# Fitting a Minibinder to a Pseudomonadota Methylase

A tryptophan stands out at this site on a methylase from Pseudomonadota, its broad indole ring offered by a helix to any approaching side chain. The partner here is a helical minibinder of 82 residues. All structures and binding effects described are model predictions, and experiments might show something different.

Target sequence: MQGYSPAADNNKSAILSVLTNYLSDGDHIFEIGSGSGQHAIYMAAALPPIQWQPSDRAITLTALSANIREYGTPNVQQPIELDLAKPPLALLKGVQCVYAANVMHIVSEPLGANLIELAAQSLLNDGYLVLYGPYRYGGKFTTESNKNFDGWLKDRDSASGVRDFEWVERLASECGLTLIEDHAMPANNQCLVFKKGL

Starting binder sequence: GETAFQRLVRRLEREFEENPDFSEEDLEFIILDMAIEKNENADNPSLFGFDPGISDAEFDRYVRRYMELVREGQLEEIRRRR

A model of the two together, with the target as the first chain:
Amino acid sequence: MQGYSPAADNNKSAILSVLTNYLSDGDHIFEIGSGSGQHAIYMAAALPPIQWQPSDRAITLTALSANIREYGTPNVQQPIELDLAKPPLALLKGVQCVYAANVMHIVSEPLGANLIELAAQSLLNDGYLVLYGPYRYGGKFTTESNKNFDGWLKDRDSASGVRDFEWVERLASECGLTLIEDHAMPANNQCLVFKKGL
Amino acid sequence: GETAFQRLVRRLEREFEENPDFSEEDLEFIILDMAIEKNENADNPSLFGFDPGISDAEFDRYVRRYMELVREGQLEEIRRRR
Repeated sequence: MQGYSPAADNNKSAILSVLTNYLSDGDHIFEIGSGSGQHAIYMAAALPPIQWQPSDRAITLTALSANIREYGTPNVQQPIELDLAKPPLALLKGVQCVYAANVMHIVSEPLGANLIELAAQSLLNDGYLVLYGPYRYGGKFTTESNKNFDGWLKDRDSASGVRDFEWVERLASECGLTLIEDHAMPANNQCLVFKKGL
Repeated sequence: GETAFQRLVRRLEREFEENPDFSEEDLEFIILDMAIEKNENADNPSLFGFDPGISDAEFDRYVRRYMELVREGQLEEIRRRR
């Protein structure tokens, strides 16, 4: 598999355990930042009949498409281009779930805000936004490793960093997305689940 | 045994060889993915395919040195140090 990610292999089962609580047969899930497609391939094969829509920036699509063609089940859709720096005027509408793993701390805060807004625009009422990654709470890191990771991210790109949970929750709330669960995950990470509507 | 630098080089070379259209953006992705893997294995370093005794500062120094050698077209020098 081109661009194989050991991190994606390490966290896939724990994330699947969370996702299964929010998906039903026939649901359409939109993934932001699919990378090599490891999660799309693994989770689409393991979940009930769902339609998985991978996406990433143009530079990633060649490898992503090749991996899905070789390893994907029929319920993994052809990847589409999504660049959070140049957000599209229209996303795929009518999805039941928007999912992103290890994106919010990599992209800048304005791009993270674009992610949340696009998710809210794409979701049906009662649909879910699921975010996997590390977060800070009340200005404090949950572990020393997350503190060191934040420092490393900022040294590489000053716009990157472990995000404040409260900032994400506020932006989501402003877009009509309500936090319903904050799952502590293995490996110093969280799985945040927001619900659209009512 | 294998040094932390040698482990890093071996992993990056595998990723480089498996991607015939390797670009600087692909290198940045691999580096980021390795940093994510290191963070996720911080509590269980025996699962880390990297020397568990290497600090974050040492990891960053080795990655930056590797990038310098790649940019200078000195992959043969990297292989000689293995």

At the outset, the binder's second helix lays Ile31, Leu32 and Ala35 against that tryptophan, target Trp152. Farther along, binder Asn39 and Glu40 hydrogen-bond to an asparagine-rich patch. Each variant is made from, and compared with, the best design so far, called the baseline.

## 1. E37Y/K38I

E37Y/K38I comes out far ahead of the starting design in the prediction. In binder helix 2, Glu37 touches only target Pro6, whereas tyrosine spreads across Pro6, Ala7 and Asn10. Neither lysine nor isoleucine at position 38 makes steady contact. The pose also shifts, bringing binder Phe5 onto target Trp152 and binder Phe29 onto target Gly3 and Ser5. The tyrosine's wider face is a plausible contributor, although its effect is not isolated. Both substitutions enter the baseline.

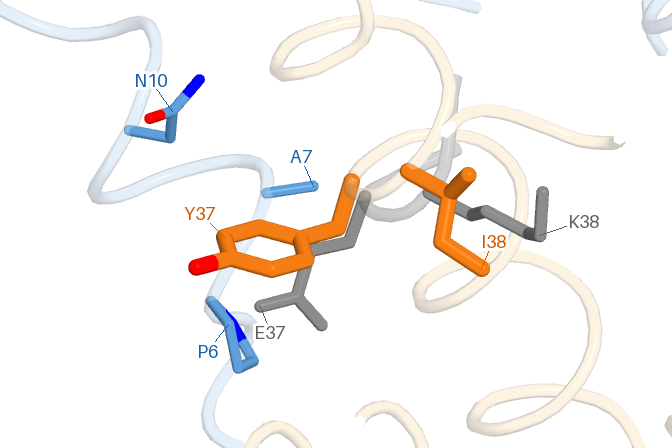
E37Y/K38I, with old side chains in gray, new ones in orange, and target Pro6, Ala7 and Asn10 in blue. The close-ups each come from a single predicted structure, whose polar contacts are dashed; the discussion ignores those that don't recur across predictions.

## 2. L32D/A35Q/A42I

By the score, L32D/A35Q/A42I is far inferior to the baseline. Binder Leu32 lies against target Ile106 and Trp152, and aspartate trades that packing for a salt bridge to Arg156. Binder Gln35 reaches target Phe149 as well as Trp152, while loop position 42 stays marginal. Binder Ile31 loses the tryptophan. Placing a charge in nonpolar surroundings probably costs more than the salt bridge returns.

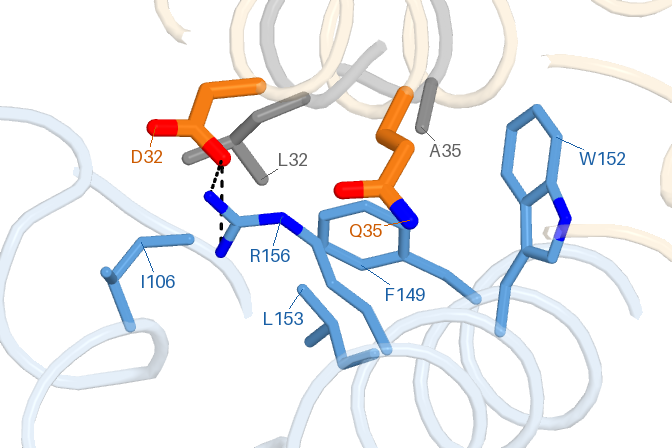
A35Q and L32D among target Ile106, Phe149, Trp152 and Arg156.

## 3. E25W/L69Y

The prediction puts E25W/L69Y behind. In helix 2, binder Glu25 rests on target Ile59, but tryptophan instead meets Gln2, Gly3, Ser36, Thr60 and Ala63. In helix 3, binder Tyr69 keeps the leucine's contact with target Pro6, adds Tyr4 and hydrogen-bonds to Asp9. These broader contacts do not explain the decline, and they caution against judging a design by its footprint.

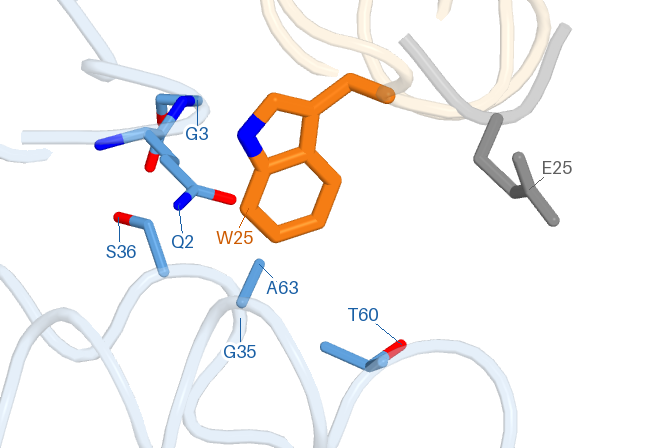
E25W near target Gln2, Gly3, Ser36, Thr60 and Ala63, with the old binder laid onto the new pose.

## 4. F29H/E40Y/R81Y

F29H/E40Y/R81Y is inferior by the score. Binder Phe29 covers target Gly3, Tyr4 and Ser5, while histidine only grazes Gly3. Binder Glu40 hydrogen-bonds to target Asn10, Asn11 and Tyr132; tyrosine packs in the same area but bonds only to the Asn10 backbone. Binder Tyr81 gives up the arginine's salt bridge with target Glu70 to lean on Tyr71. Any of these losses could contribute.

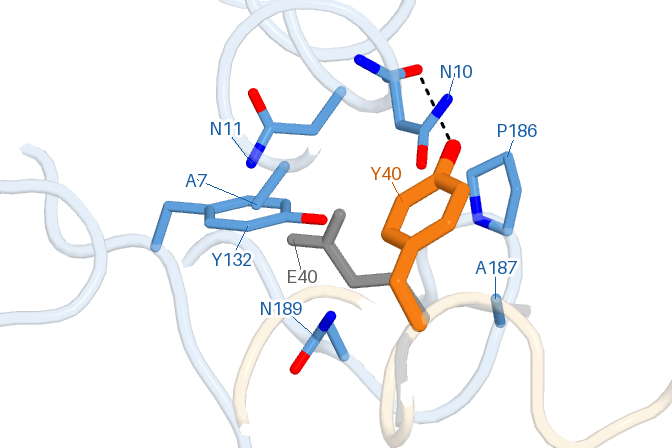
E40Y beside target Asn10, Asn11, Tyr132 and Ala187.

## 5. F29L/A42M/R80K

With F29L/A42M/R80K, the design comes out behind in the prediction. Binder Leu29 retains none of the phenylalanine's hold on target Gly3, Tyr4 and Ser5. In the binder's loop, Met42 reaches target Ala187, while position 80 has no lasting contact before or after. The lost packing may matter on this baseline, with the methionine offering too little in exchange.

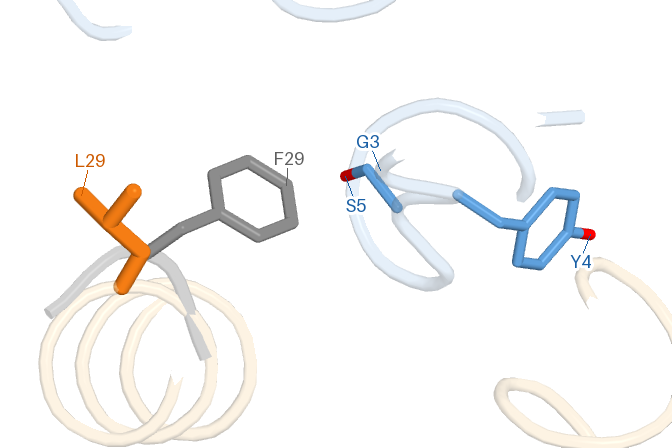
F29L alongside target Gly3, Tyr4 and Ser5.

## 6. D43A/E77T

D43A/E77T comes out about level in the prediction, and the baseline stands. Alanine removes the contact between binder loop residue Asp43 and target Ala187. In helix 3, binder Thr77 keeps the glutamate's partners, target Met1 and Tyr71, and adds hydrogen bonds to them. Binder Asp33 meanwhile loses its bond to the backbone of target Ala7. The gains and losses may cancel, or may each be small.

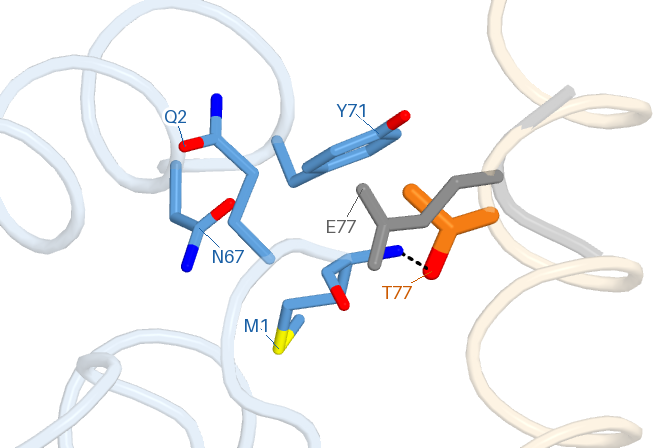
E77T with target Met1, Gln2, Asn67 and Tyr71.

## 7. F5Y/F29R/D33Y

By the score, F5Y/F29R/D33Y is superior, and it becomes the baseline. In helix 1, binder Tyr5 meets target Trp152, Asp155 and Arg156 just as phenylalanine does, though its hydroxyl may better suit those charged neighbors. Binder Arg29 retains only target Gly3. Binder Tyr33 rests on target Ser5 without the aspartate's hydrogen bonds to Ser5 and Ala7.

Elsewhere, binder Arg80 gains target Tyr71, while binder Leu32 and Glu40 lose target Trp152 and Tyr132, respectively. The contacts give no clear reason for the improvement, and the credit belongs to the substitutions as a set.

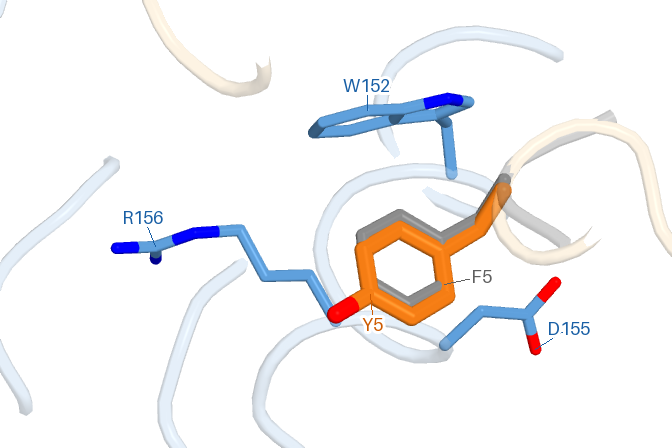
F5Y against target Trp152, Asp155 and Arg156.

## 8. R29F/E40Q

R29F/E40Q falls behind the new baseline in the prediction. Restored to binder position 29, phenylalanine finds no steady partner, and the contact with target Gly3 disappears. Binder Gln40 hydrogen-bonds to target Asn10 and the Ala7 backbone in place of the glutamate's partners, Asn11 and Asn102. Glutamine nearly matches glutamate in size, so its share of the loss may reflect the missing carboxylate, a strong acceptor for asparagine amides.

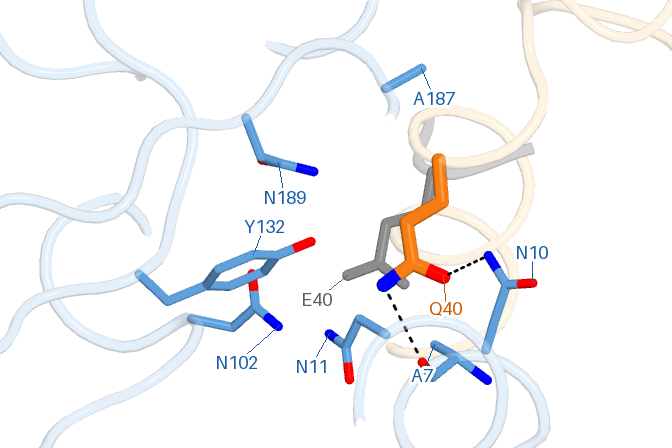
E40Q amid target Ala7, Asn10, Asn11 and Asn102.

## 9. E40N/F50V/R80I

The variant E40N/F50V/R80I is far inferior by the score, and it cannot be placed reliably on the target. Asparagine at binder position 40 may be too short to reach target Asn11 and Asn102, and isoleucine may not reproduce the packing of binder Arg80 on target Tyr71. Binder Phe50, in a loop, has no steady target contact, so any effect there is probably indirect.

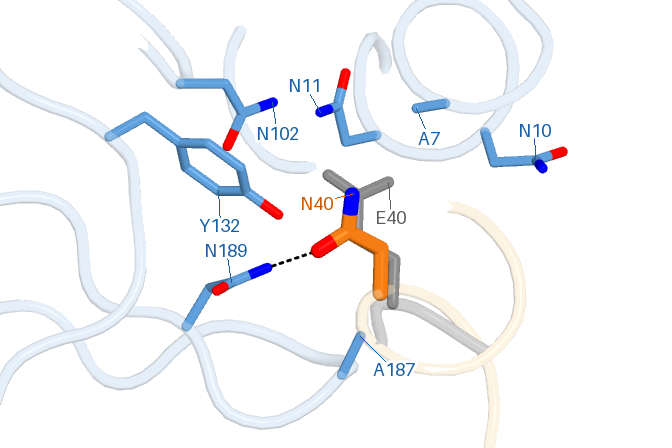
E40N with target Asn10, Asn11, Asn102 and Tyr132.

## 10. E25K/L69A/G73R

In the prediction, E25K/L69A/G73R comes out behind. Binder Lys25 lets go of target Ile59, while binder Ala69 still touches target Pro6. Binder Gly73, in helix 3, shares a backbone hydrogen bond with target Met1; arginine replaces this with packing on Tyr4 and a salt bridge to Asp9. Binder Glu77 and Arg80 both lose target Tyr71, which suggests that the helix sits less well despite its new ion pair.

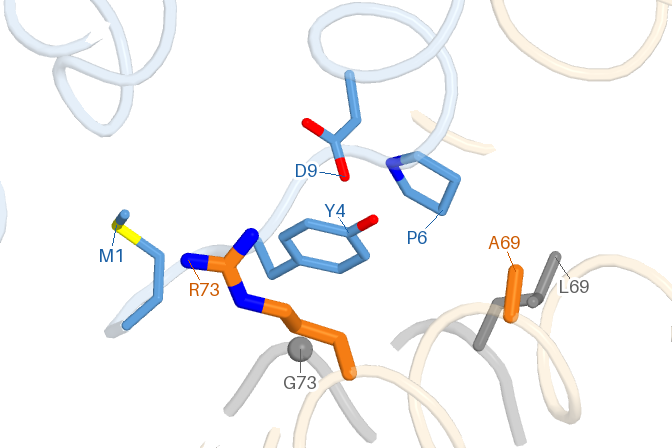
G73R and L69A near target Met1, Tyr4, Pro6 and Asp9.

## 11. R29F/L32V

R29F/L32V lands far behind in the prediction. Binder Phe29 contacts target Thr60 instead of the arginine's Gly3, and binder Val32 keeps the leucine's partners, target Ile106 and Arg156. So large a drop is not evident from the contacts. Valine is shorter and less suited to helices than leucine, so it may fill the same space less well.

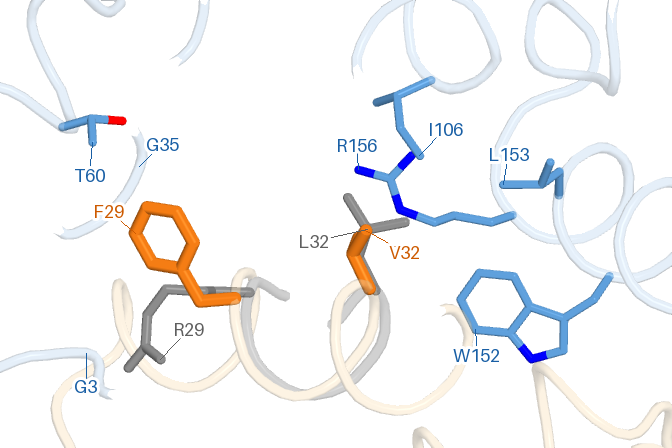
L32V and R29F with target Gly3, Thr60, Ile106 and Arg156.

## 12. Y5F/Y33R/R81Q

By the score, Y5F/Y33R/R81Q is far inferior, with no dependable bound arrangement. In the baseline, binder Tyr5 lies on target Trp152, Asp155 and Arg156, binder Tyr33 on target Ser5, and binder Arg81 just brushes target Glu70. Since earlier baselines accommodate Phe5, suspicion falls on the flexible, charged arginine at position 33, though it is not tested alone.

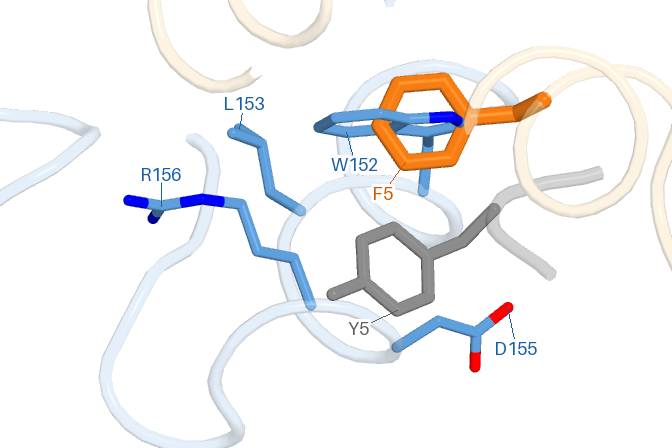
Y5F near target Trp152, Asp155 and Arg156, with the variant laid onto the earlier design's pose.

## 13. A35F/L69E/E77K

The prediction places A35F/L69E/E77K behind the baseline. Binder Phe35 adds target Phe149 to the alanine's contact with Trp152, but binder Tyr5, Leu8 and Ile31 all lose that tryptophan. The large ring appears to crowd out its neighbors. Binder Glu69 remains on target Pro6, while the charge reversal at binder position 77 keeps target Met1 and sheds Gln2 and Tyr71, another possible cost.

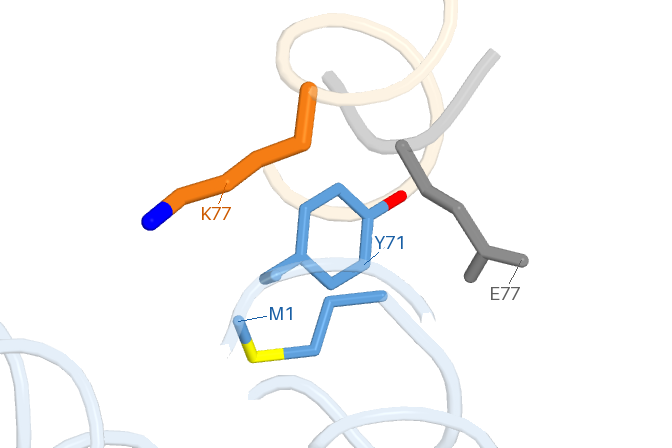
E77K beside target Met1 and Tyr71, with the old binder superimposed on the new pose.

## 14. R29N/N39L/E40L

R29N/N39L/E40L proves far inferior by the score, and its placement is uncertain. In the baseline, binder Asn39 hydrogen-bonds to target Ser145 and Asn146, and binder Glu40 to target Asn11 and Asn102. Leucine side chains can make none of these bonds, which probably leaves polar groups unsatisfied. Replacing binder Arg29, which rests on target Gly3, may add to the loss.

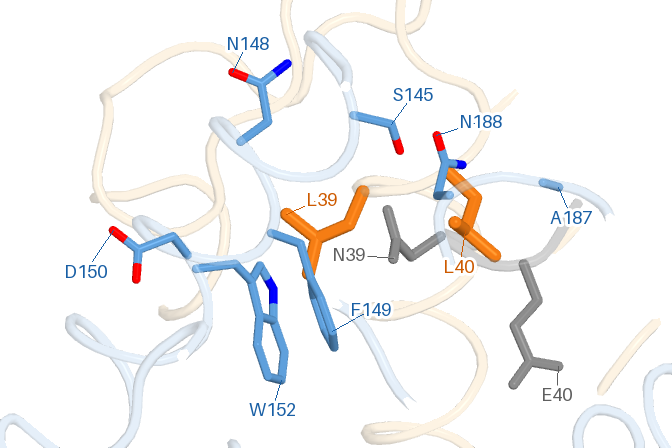
E40L and N39L near target Ser145, Phe149, Ala187 and Asn188, with the variant overlaid on the earlier design's pose.

## 15. L32Y/I36V/R81I

With L32Y/I36V/R81I, the design comes out far behind in the prediction, and no trustworthy pose emerges. Tyrosine may be too bulky where binder Leu32 meets target Ile106 and Arg156, and valine too small where binder Ile36 spans target Ala7 and Asn102. Binder Arg81 has little contact to lose, making the helix 2 substitutions the likelier causes.

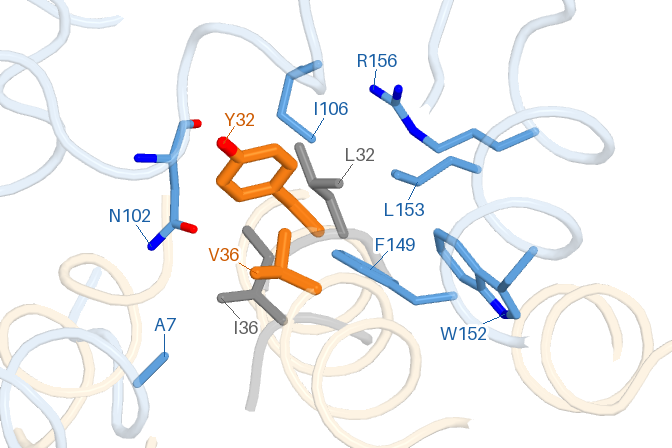
L32Y/I36V among target Ala7, Asn102, Ile106 and Arg156, with the variant laid onto the earlier design's pose.

## 16. E40D/E77Y/R80Y

E40D/E77Y/R80Y is far inferior by the score and yields no convincing complex. Aspartate preserves the charge of binder Glu40 but is a methylene shorter, so it may fall short of target Asn11 and Asn102. The tyrosines could also crowd helix 3, where binder Glu77 and Arg80 share target Tyr71.

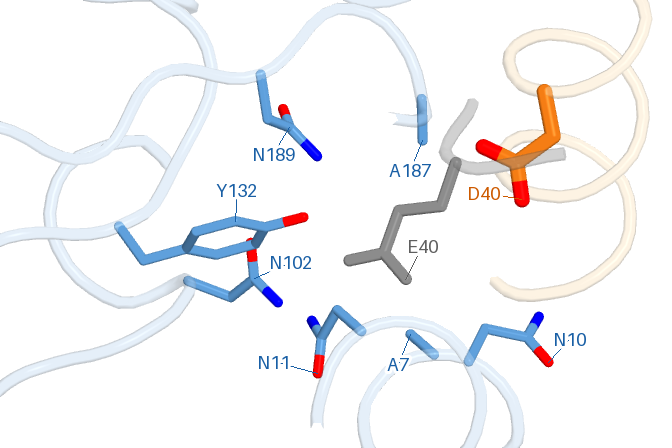
E40D with target Asn10, Asn11, Asn102 and Asn189.

## 17. N39F/R80F

In the prediction, N39F/R80F comes out far behind, its binding geometry unresolved. Binder Asn39 lies against target Phe149, which might seem to invite another ring, but phenylalanine cannot replace its side-chain bonds to target Ser145 and Asn146. That is a likely cost, although exchanging binder Arg80 beside target Tyr71 may also count.

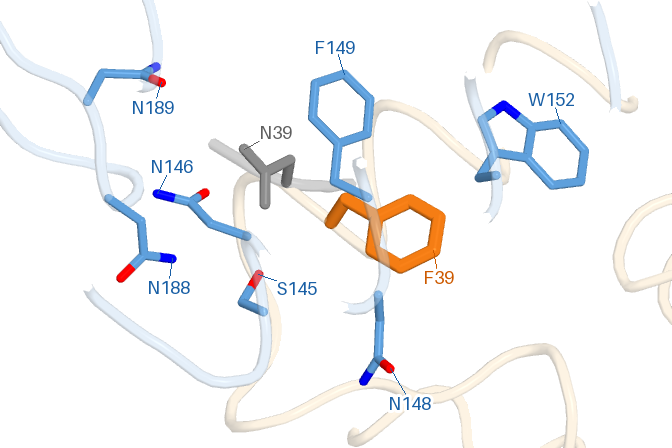
N39F amid target Ser145, Asn146, Phe149 and Asn188.

## 18. L32M/I36V

The pair L32M/I36V is far inferior by the score. Binder Met32 keeps target Ile106 and Arg156 and adds Trp152 and Leu153, while binder Val36 holds target Ala7 but loses Asn102. A gap left by the missing methyl group, or the cost of ordering a flexible methionine, could explain why such conservative substitutions fare so poorly.

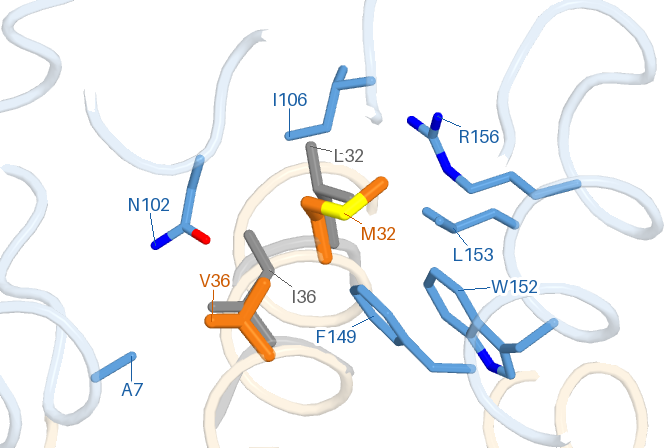
L32M/I36V with target Ala7, Asn102, Ile106, Trp152 and Leu153.

## The resulting design

The best design overall is variant 7, which carries F5Y/F29R/D33Y/E37Y/K38I. It comes out far ahead of the start in the prediction, and its interface is modelled with confidence.

Final binder sequence: GETAYQRLVRRLEREFEENPDFSEEDLERIILYMAIYINENADNPSLFGFDPGISDAEFDRYVRRYMELVREGQLEEIRRRR

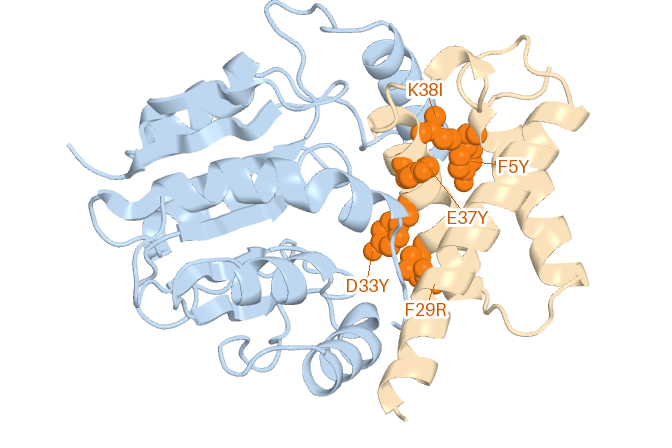
The whole final complex, with the target in pale blue, the binder in pale orange and side chains that differ from the start as orange spheres.

## What this target wants from a binder

The predictions favor a central helix with closely fitted nonpolar residues followed by polar ones. Because every variant combines substitutions, the preferences at single positions are inferences.

Around target Trp152, the favored arrangement is a small Ala35 that leaves room for binder Tyr5, Leu8 and Ile31. Binder Leu32 suits target Ile106 and Arg156, and binder Ile36 suits target Ala7 and Asn102; every variant altering either falls far behind. The asparagine-rich patch calls for an amide at binder position 39 and a carboxylate with glutamate's reach at position 40.

Along the target's N-terminal segment, the predictions favor binder tyrosines at 33 and 37, accompanied by Arg29. Helix 3 completes the interface, with binder Tyr66, Leu69 and Val70 around target Pro6, binder Gly73 bonded to target Met1, and binder Glu77 and Arg80 on target Tyr71. Threonine also appears tolerated at position 77.

The changes to avoid in the binder are charging or reshaping position 32, trimming 36, enlarging 35, and disturbing the hydrogen-bonding groups at 39 and 40. In these predictions, extra contacts and new salt bridges do not make up for losing that fit.